# Reading a minibinder's interface with an Arenimonas response regulator

The starting design is a helical, 73-residue minibinder that lies against a helix and a neighbouring strand of its target, a response regulator from Arenimonas (possibly just one domain of it). All structures and outcomes here are computed, and none has been measured.

Target: FAIEVPRAAPAPAAAVAAEPNPPEPPRSRVLVVDNDPAVLRGMQALLSGWQCEVLAARDADQALRLVALGAPDLMLLDYHLDGGQTGLGLRERLAAAMPPCPCVIITADHSTQVRDAVSGAGCSLLHKPLKPLALKSVMARLLAAQAR

Starting design: SEESIDEKLEYFYELFGGDEEFEELFEEALRRRSVEIFRRKLKEYFRKYGFDDEEDFQEIMEIFKQLLALLAQ

Computed backbone of the complex, before any changes:
Amino acid sequence: FAIEVPRAAPAPAAAVAAEPNPPEPPRSRVLVVDNDPAVLRGMQALLSGWQCEVLAARDADQALRLVALGAPDLMLLDYHLDGGQTGLGLRERLAAAMPPCPCVIITADHSTQVRDAVSGAGCSLLHKPLKPLALKSVMARLLAAQAR
Amino acid sequence: SEESIDEKLEYFYELFGGDEEFEELFEEALRRRSVEIFRRKLKEYFRKYGFDDEEDFQEIMEIFKQLLALLAQ
């Protein structure tokens, strides 16, 4: 039984609603901030393969300029940014410029200091090298919570 | 090795992090060393969050089996 089965026609299997298709995930705008161009290129390739629109920034100033043009649905922020800035500090600056937006901190720093800071701020934390399925899973959870 | 076990444990806590129900369900499957318990829970997780990629599912399952194999050494 396809999408529609004429009353007069025997239904092919396609007219039978197979199980409802899961809702297609909304196409998401994702801000990515990392000072390493190779990381940004890898993240852009990965996220674009998941049908995300990627806003790639190398520093806090670029991130603020991109957000001024349109808020993202999700932020992926490196913890250690240039000039001693952190992804958590950038998150606070961005929060002044947009509606609430979920945030994932991505870092190569496995110290307990970073882990405690990120947890205390209520952000998700992922470590480099990034595991694509863990990122995909965290993004799906955070975006589902926002779609309320 | 313990480092490889710790890396795979971190993988699953990153995968399910922020969802306490599924973190606990992962821990139950791990304690019972049960691939089938984990498979069922992962299907529920995929359904809950709208994942439908079979290759992703099988990749996660393979990592869990590798974790169990390491724990059996």

Binder helix 1 sets E10, Y11 and E14 against target residues L126, H127 and K131, while the backbone of binder L15 and G17 hydrogen-bonds to target S137 and R141. Further along the binder, Y45, Y49 and F51 cover the target helix from K136 to R141. In binder helix 4, D56, E59 and I60 surround target L133, and D56 also forms a salt bridge with target K136.

Mutations are always in the binder, and residues numbered above 100 are always the target's. Each mutant is made from, and compared with, the best design so far.

## The loop after helix 1 and its neighbours

Should G17E be avoided?

Prediction: No, it boosts modelled binding. Glycine offers only a backbone hydrogen bond to R141. Glutamate keeps that, packs against S124 and V138, and hydrogen-bonds to the backbone of L125. Reaching the target's strand seems to outweigh the loss of binder Y45's hydrogen bond to R141. G17E is carried forward.

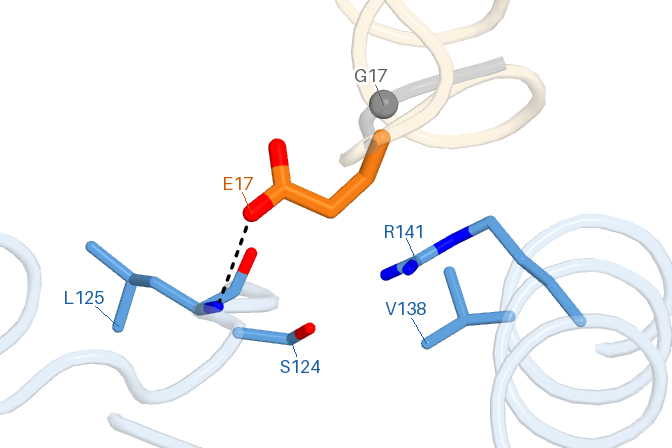
G17E beside target S124, L125, V138 and R141, with the old side chain gray, the new one orange and target residues blue. Here and below, any dashes link polar atoms that lie close in one sampled model; the discussion ignores those that don't recur across predictions.

Rate D19N with K43R: helps, hurts, or neutral?

Prediction: The pair helps. In the loop, D19 only grazes R141, whereas N19 packs against it. Position 43, in helix 3, makes no lasting target contact with either side chain. The closer fit at R141 may explain the gain, but the two effects cannot be separated. Both mutations are kept.

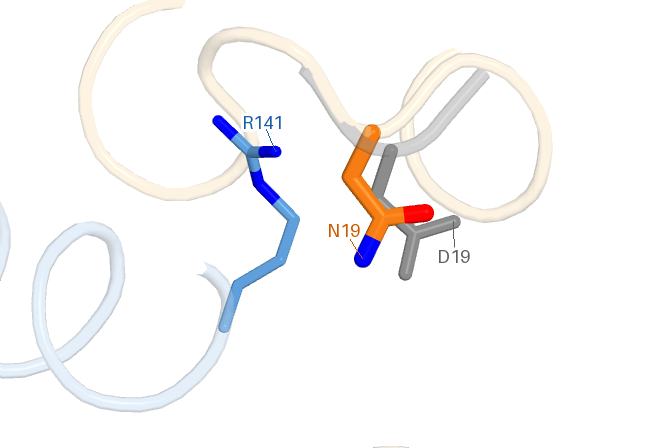
D19N next to target R141.

What's the likely effect of L15V?

Prediction: Likely a loss in binding. The backbone hydrogen bond to S137 survives, but the shorter valine packs on A134 instead of L133. Binder Y49 picks up A144, and binder E14 loses a hydrogen bond to H127. Leucine's longer reach probably fills this space better, and L15 stays.

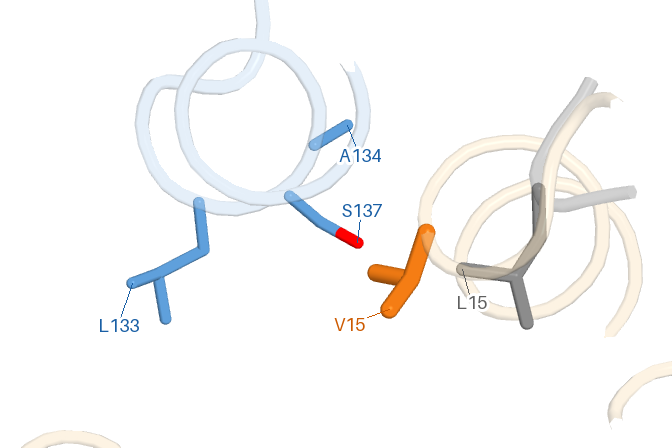
L15V among target L133, A134 and S137.

In your view, is Y49F a gain or a loss?

Prediction: Seemingly a loss. This helix 3 tyrosine rests on A140 and R141, while phenylalanine retains only R141. The hydroxyl has no hydrogen bond to the target, so it may instead add reach or help seat the ring. Y49 stays.

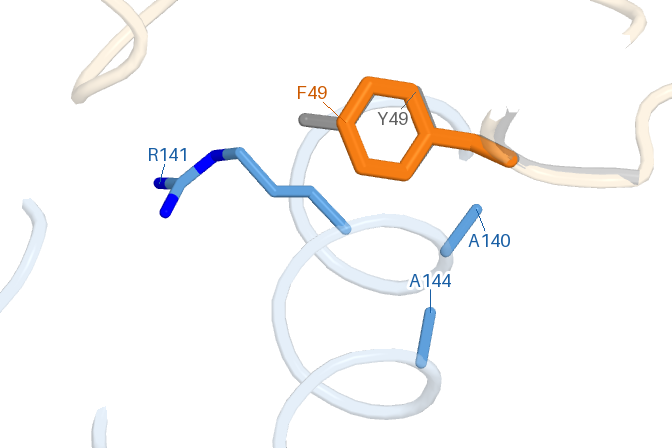
Y49F near target A140, R141 and A144, with the old binder laid onto the new pose.

Will the target be bound less tightly after E17N?

Prediction: Yes, weaker binding is expected. Asparagine preserves the contacts with L125, V138 and R141 but no longer packs on S124, and binder E14 loses a hydrogen bond to H127. Glutamate's extra length, or its charge near R141, may suit the site better. E17 stays.

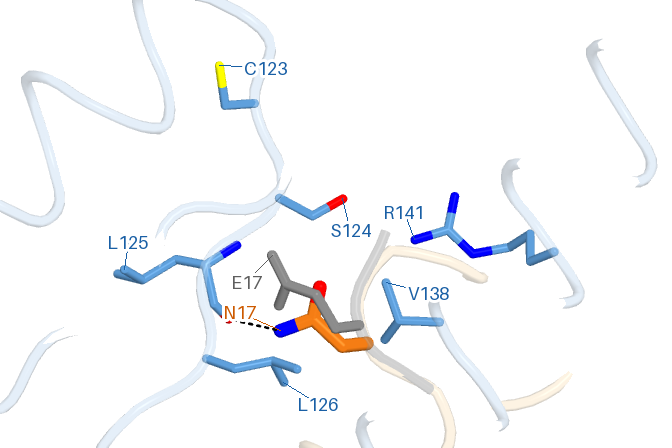
E17N with target S124, L125, V138 and R141 among the surrounding residues.

## Around the target's helix

Should Y45K with I60M be avoided?

Prediction: Yes, modelled binding drops sharply, and the mutant has no reliable placement on the target. Y45 in helix 3 had hydrogen-bonded to S137, and I60 in helix 4 had packed on L133. Lysine brings positive charge toward an already basic surface and methionine reshapes a hydrophobic contact, so either could be responsible. Neither is kept.

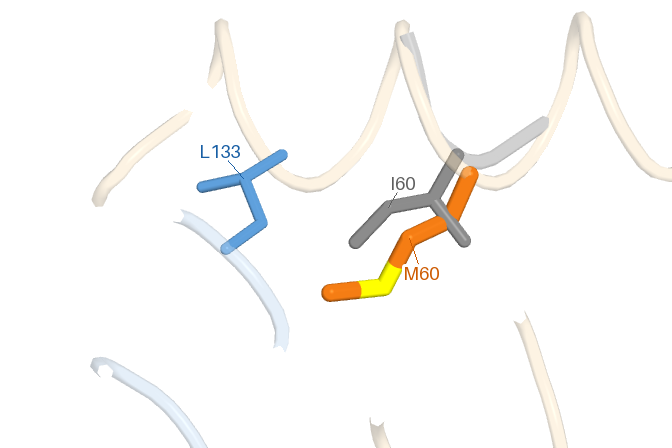
I60M beside target L133, with the mutant laid onto the earlier design's pose.

Rate L15V with I63P: helps, hurts, or neutral?

Prediction: It hurts badly, leaving the binding mode uncertain. L15 had contacted L133 and S137, while I63 had no steady partner on the target. L15V alone is milder, which suggests that proline adds damage, probably by disrupting helix 4. Both are discarded.

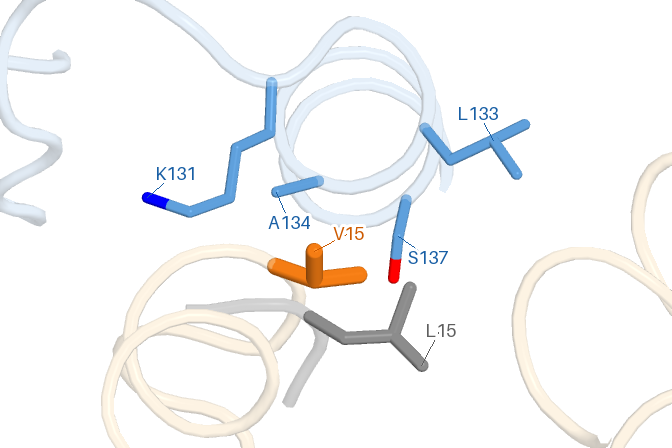
L15V near target K131, L133, A134 and S137, with the mutant laid onto the earlier design's pose.

What's the likely effect of Y11F?

Prediction: Likely a gain in binding. Tyrosine in this helix 1 position packs on K131, and phenylalanine packs on both K131 and L133. Without the hydroxyl, the ring plausibly settles better against these nonpolar carbons. Binder Y45 also gains packing on S137, although binder E14 gives up its bond to the H127 side chain. Y11F joins the best design so far.

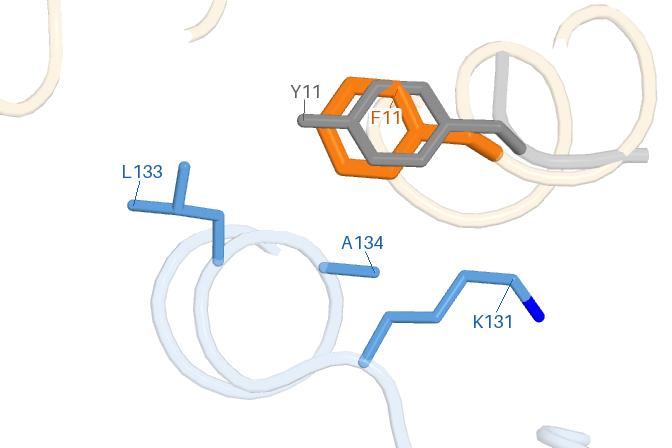
Y11F facing target K131, L133 and A134.

Would you call E14W a gain or a loss?

Prediction: Seemingly a large loss, with no dependable pose. In helix 1, E14 packs on L126, hydrogen-bonds to the H127 backbone and forms a salt bridge with K131. Tryptophan cannot replace that carboxylate, and its bulk probably crowds the site. E14 stays.

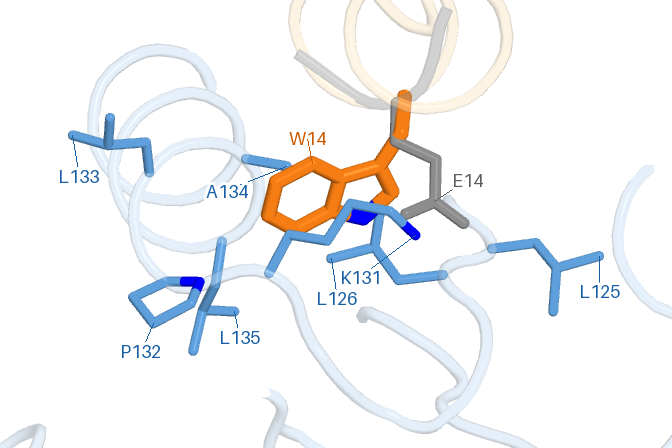
E14W near target L125, L126 and K131 to L135, with the mutant laid onto the earlier design's pose.

Will the target be bound less tightly after D53E?

Prediction: No, computed binding is about the same. Both acids only brush K136 from the loop before helix 4, so the extra length appears to add little. The best design so far keeps D53.

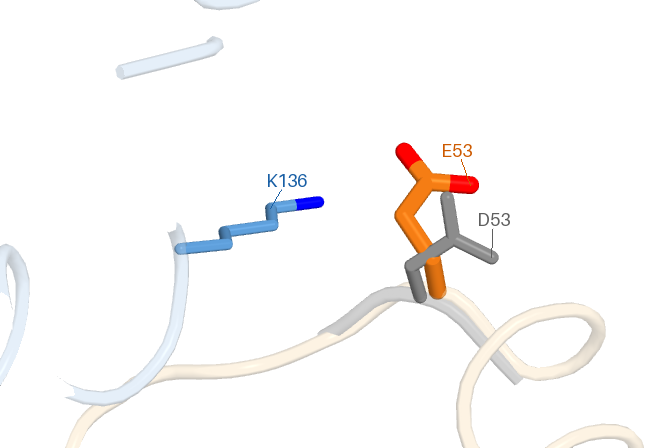
D53E near target K136.

## Helix 1 and the contacts from helices 3 and 4

Should E14A be avoided?

Prediction: Yes, modelled binding drops. Alanine loses the H127 backbone bond and the K131 salt bridge, and merely skims L126, A134 and V138. Binder I60 also slips off L133. The loss is milder than with tryptophan, perhaps because a gap is easier to tolerate than crowding. E14 stays.

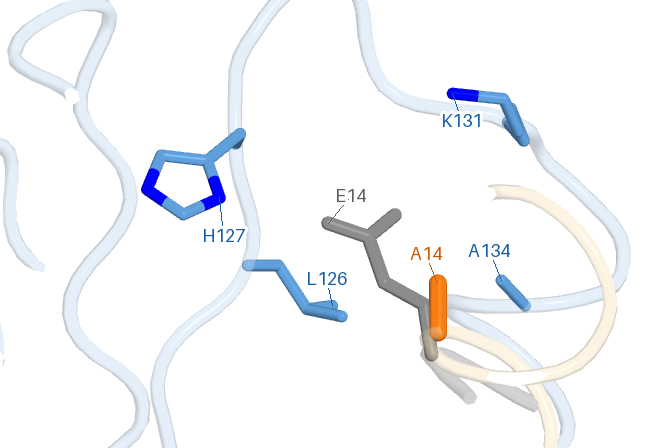
E14A among target L126, H127, K131 and A134.

Rate L15I with N19K: helps, hurts, or neutral?

Prediction: It hurts greatly. Isoleucine keeps leucine's S137 contacts and adds L133 and A134, while lysine still packs on R141 but puts like charges close together. Binder E17 trades L125 and V138 for a hydrogen bond to S124 and a salt bridge with R141. Binder E10 gains a bond to H127, and binder Y45 loses packing on S137. Repulsion is a plausible cause, though isoleucine's branched shape may contribute. Neither mutation is kept.

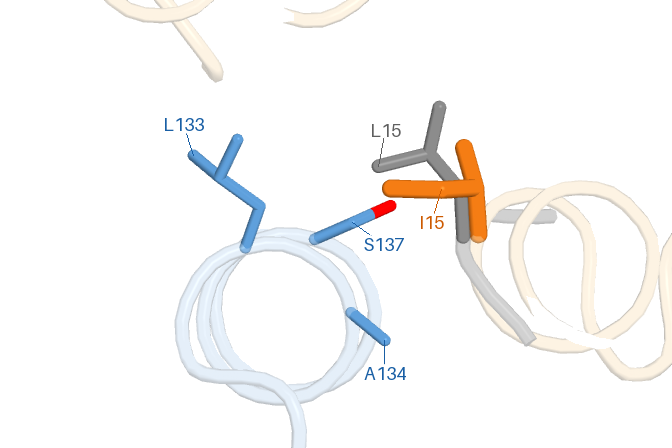
L15I against target L133, A134 and S137.

What's the likely effect of E10R with L15Q?

Prediction: Likely a large loss in binding, with no trustworthy pose. E10 had formed a salt bridge with K131, and L15 had packed on S137. Arginine reverses the charge facing that lysine, and glutamine makes a nonpolar side chain polar. Either helix 1 mutation could do harm, and both are dropped.

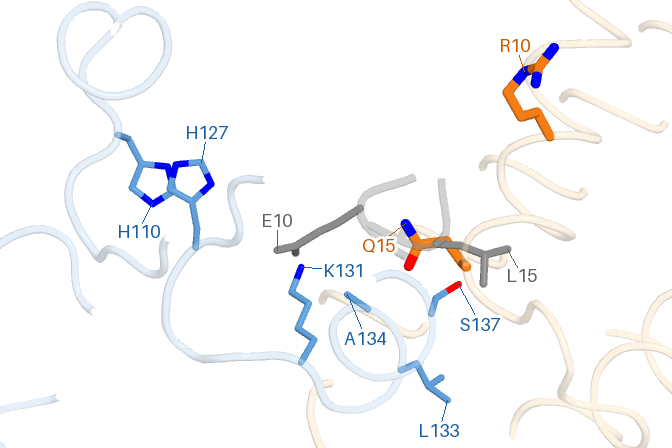
E10R and L15Q near target H110, H127, K131, L133, A134 and S137.

Do you see Y45S with D53Q as a gain or a loss?

Prediction: Seemingly a loss. Y45 hydrogen-bonds to S137 and packs on it, whereas serine makes no lasting target contact. Position 53 still just grazes K136, and binder I60 loses L133. The missing tyrosine is the likelier cause, but D53Q also removes a charge and is not tested alone. Neither is kept.

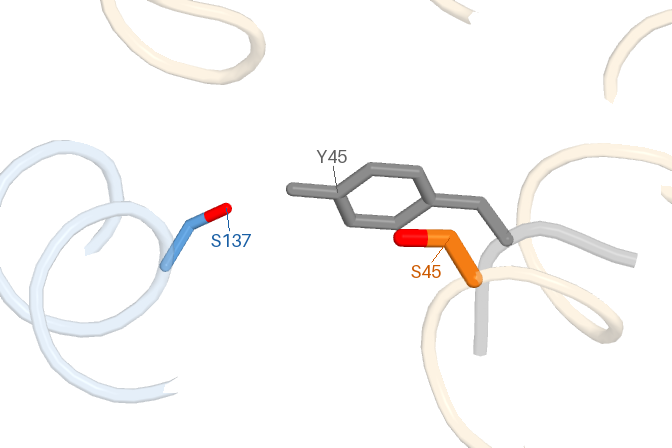
Y45S opposite target S137.

Will the target be bound less tightly after F11T?

Prediction: Yes, far weaker binding is expected, and the pose becomes uncertain. Small, polar threonine probably cannot span K131 and L133 as phenylalanine does. Together with Y11F, this points to a preference for a large nonpolar ring. F11 stays.

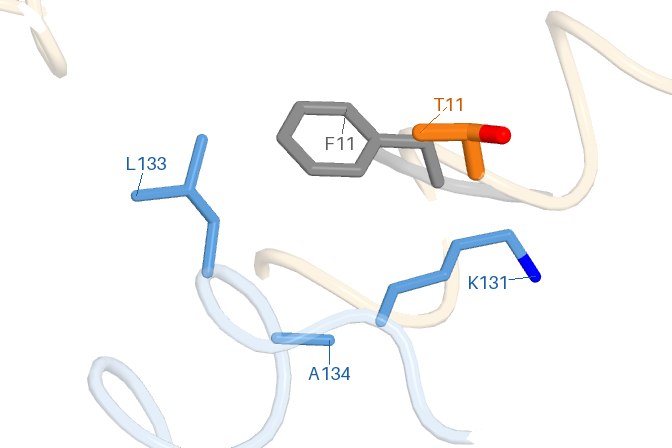
F11T near target K131, L133 and A134.

Should E14D be avoided?

Prediction: Yes, modelled binding drops. Aspartate keeps L126 and the H127 backbone bond, and adds a bond to the H127 side chain, but loses the K131 salt bridge. New contacts from binder E10 to H110 and H127, and from binder E17 to L125, do not compensate. The site apparently needs glutamate's length as well as its charge, so E14 stays.

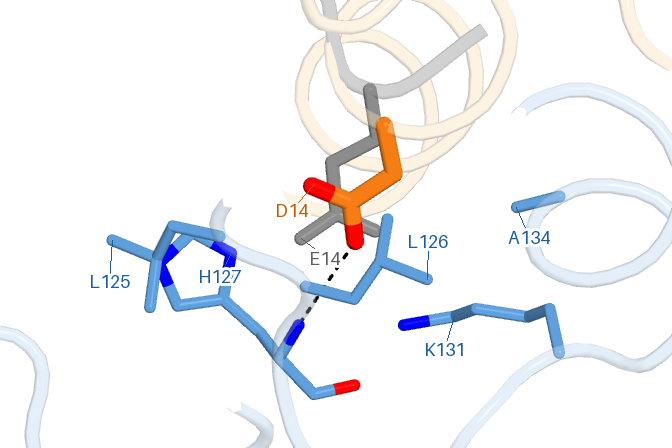
E14D among target L125, L126, H127, K131 and A134.

Rate E59Y: helps, hurts, or neutral?

Prediction: It hurts. Both side chains pack on L133 from helix 4, so that contact does not explain the result. Binder F11 loses L133 and binder Y45 loses packing on S137, suggesting that the ring shifts the wider fit. E59 stays.

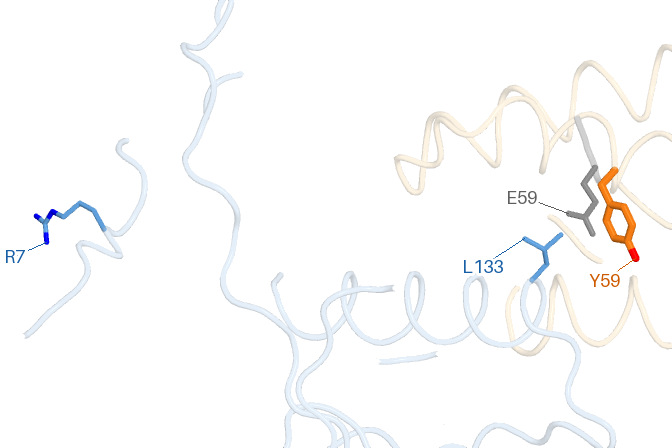
E59Y with target R7 and L133.

What's the likely effect of D56I?

Prediction: Likely a large loss in binding, with no convincing placement on the target. In helix 4, D56 packs on L133 and forms a salt bridge with K136. Isoleucine might suit the leucine but cannot pair with the lysine, which probably matters more. D56 stays.

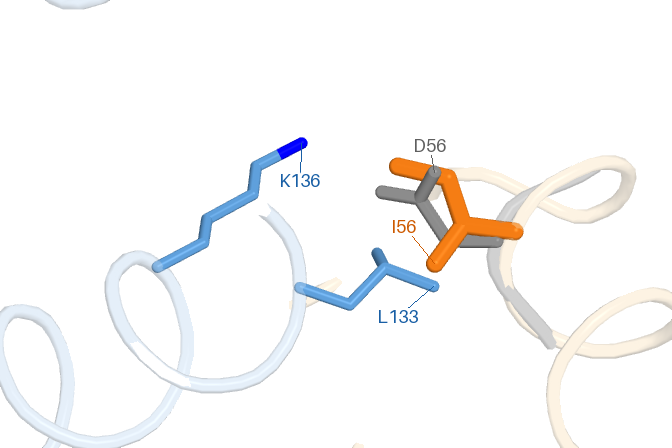
D56I beside target L133 and K136, with the mutant laid onto the earlier design's pose.

## What this target wants

The best design overall carries Y11F, G17E, D19N and K43R. It is predicted to bind far better than the start, with a confidently modelled interface.

Final design: SEESIDEKLEFFYELFEGNEEFEELFEEALRRRSVEIFRRKLREYFRKYGFDDEEDFQEIMEIFKQLLALLAQ

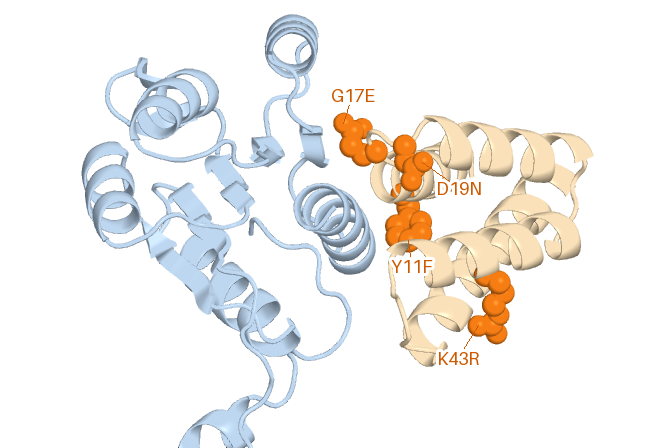
The whole final complex, with the target pale blue, the binder pale orange and side chains that differ from the start as orange spheres.

The predictions favor acids that reach the target's lysines and exposed backbone: binder E14 for K131 and H127, D56 for K136, and E17 for L125. Between these, they favor nonpolar packing from binder F11 on K131 and L133, and from L15 against the target helix, with tyrosine at 49 over A140 and R141.

Binder E10, N19, Y45 and I60 also contribute contacts, but they are changed only in pairs, so their individual worth is less certain. Binder F51 covers K136, S137 and A140 but is never varied, and position 53 accepts either acid.

The predictions disfavor shortening binder residues 11, 14, 15 or 17, placing large rings at 14 or 59, and replacing the acid at 56 with a hydrophobic side chain. Paired mutants also suggest avoiding proline in helix 4 and positive charge near target K131 or R141.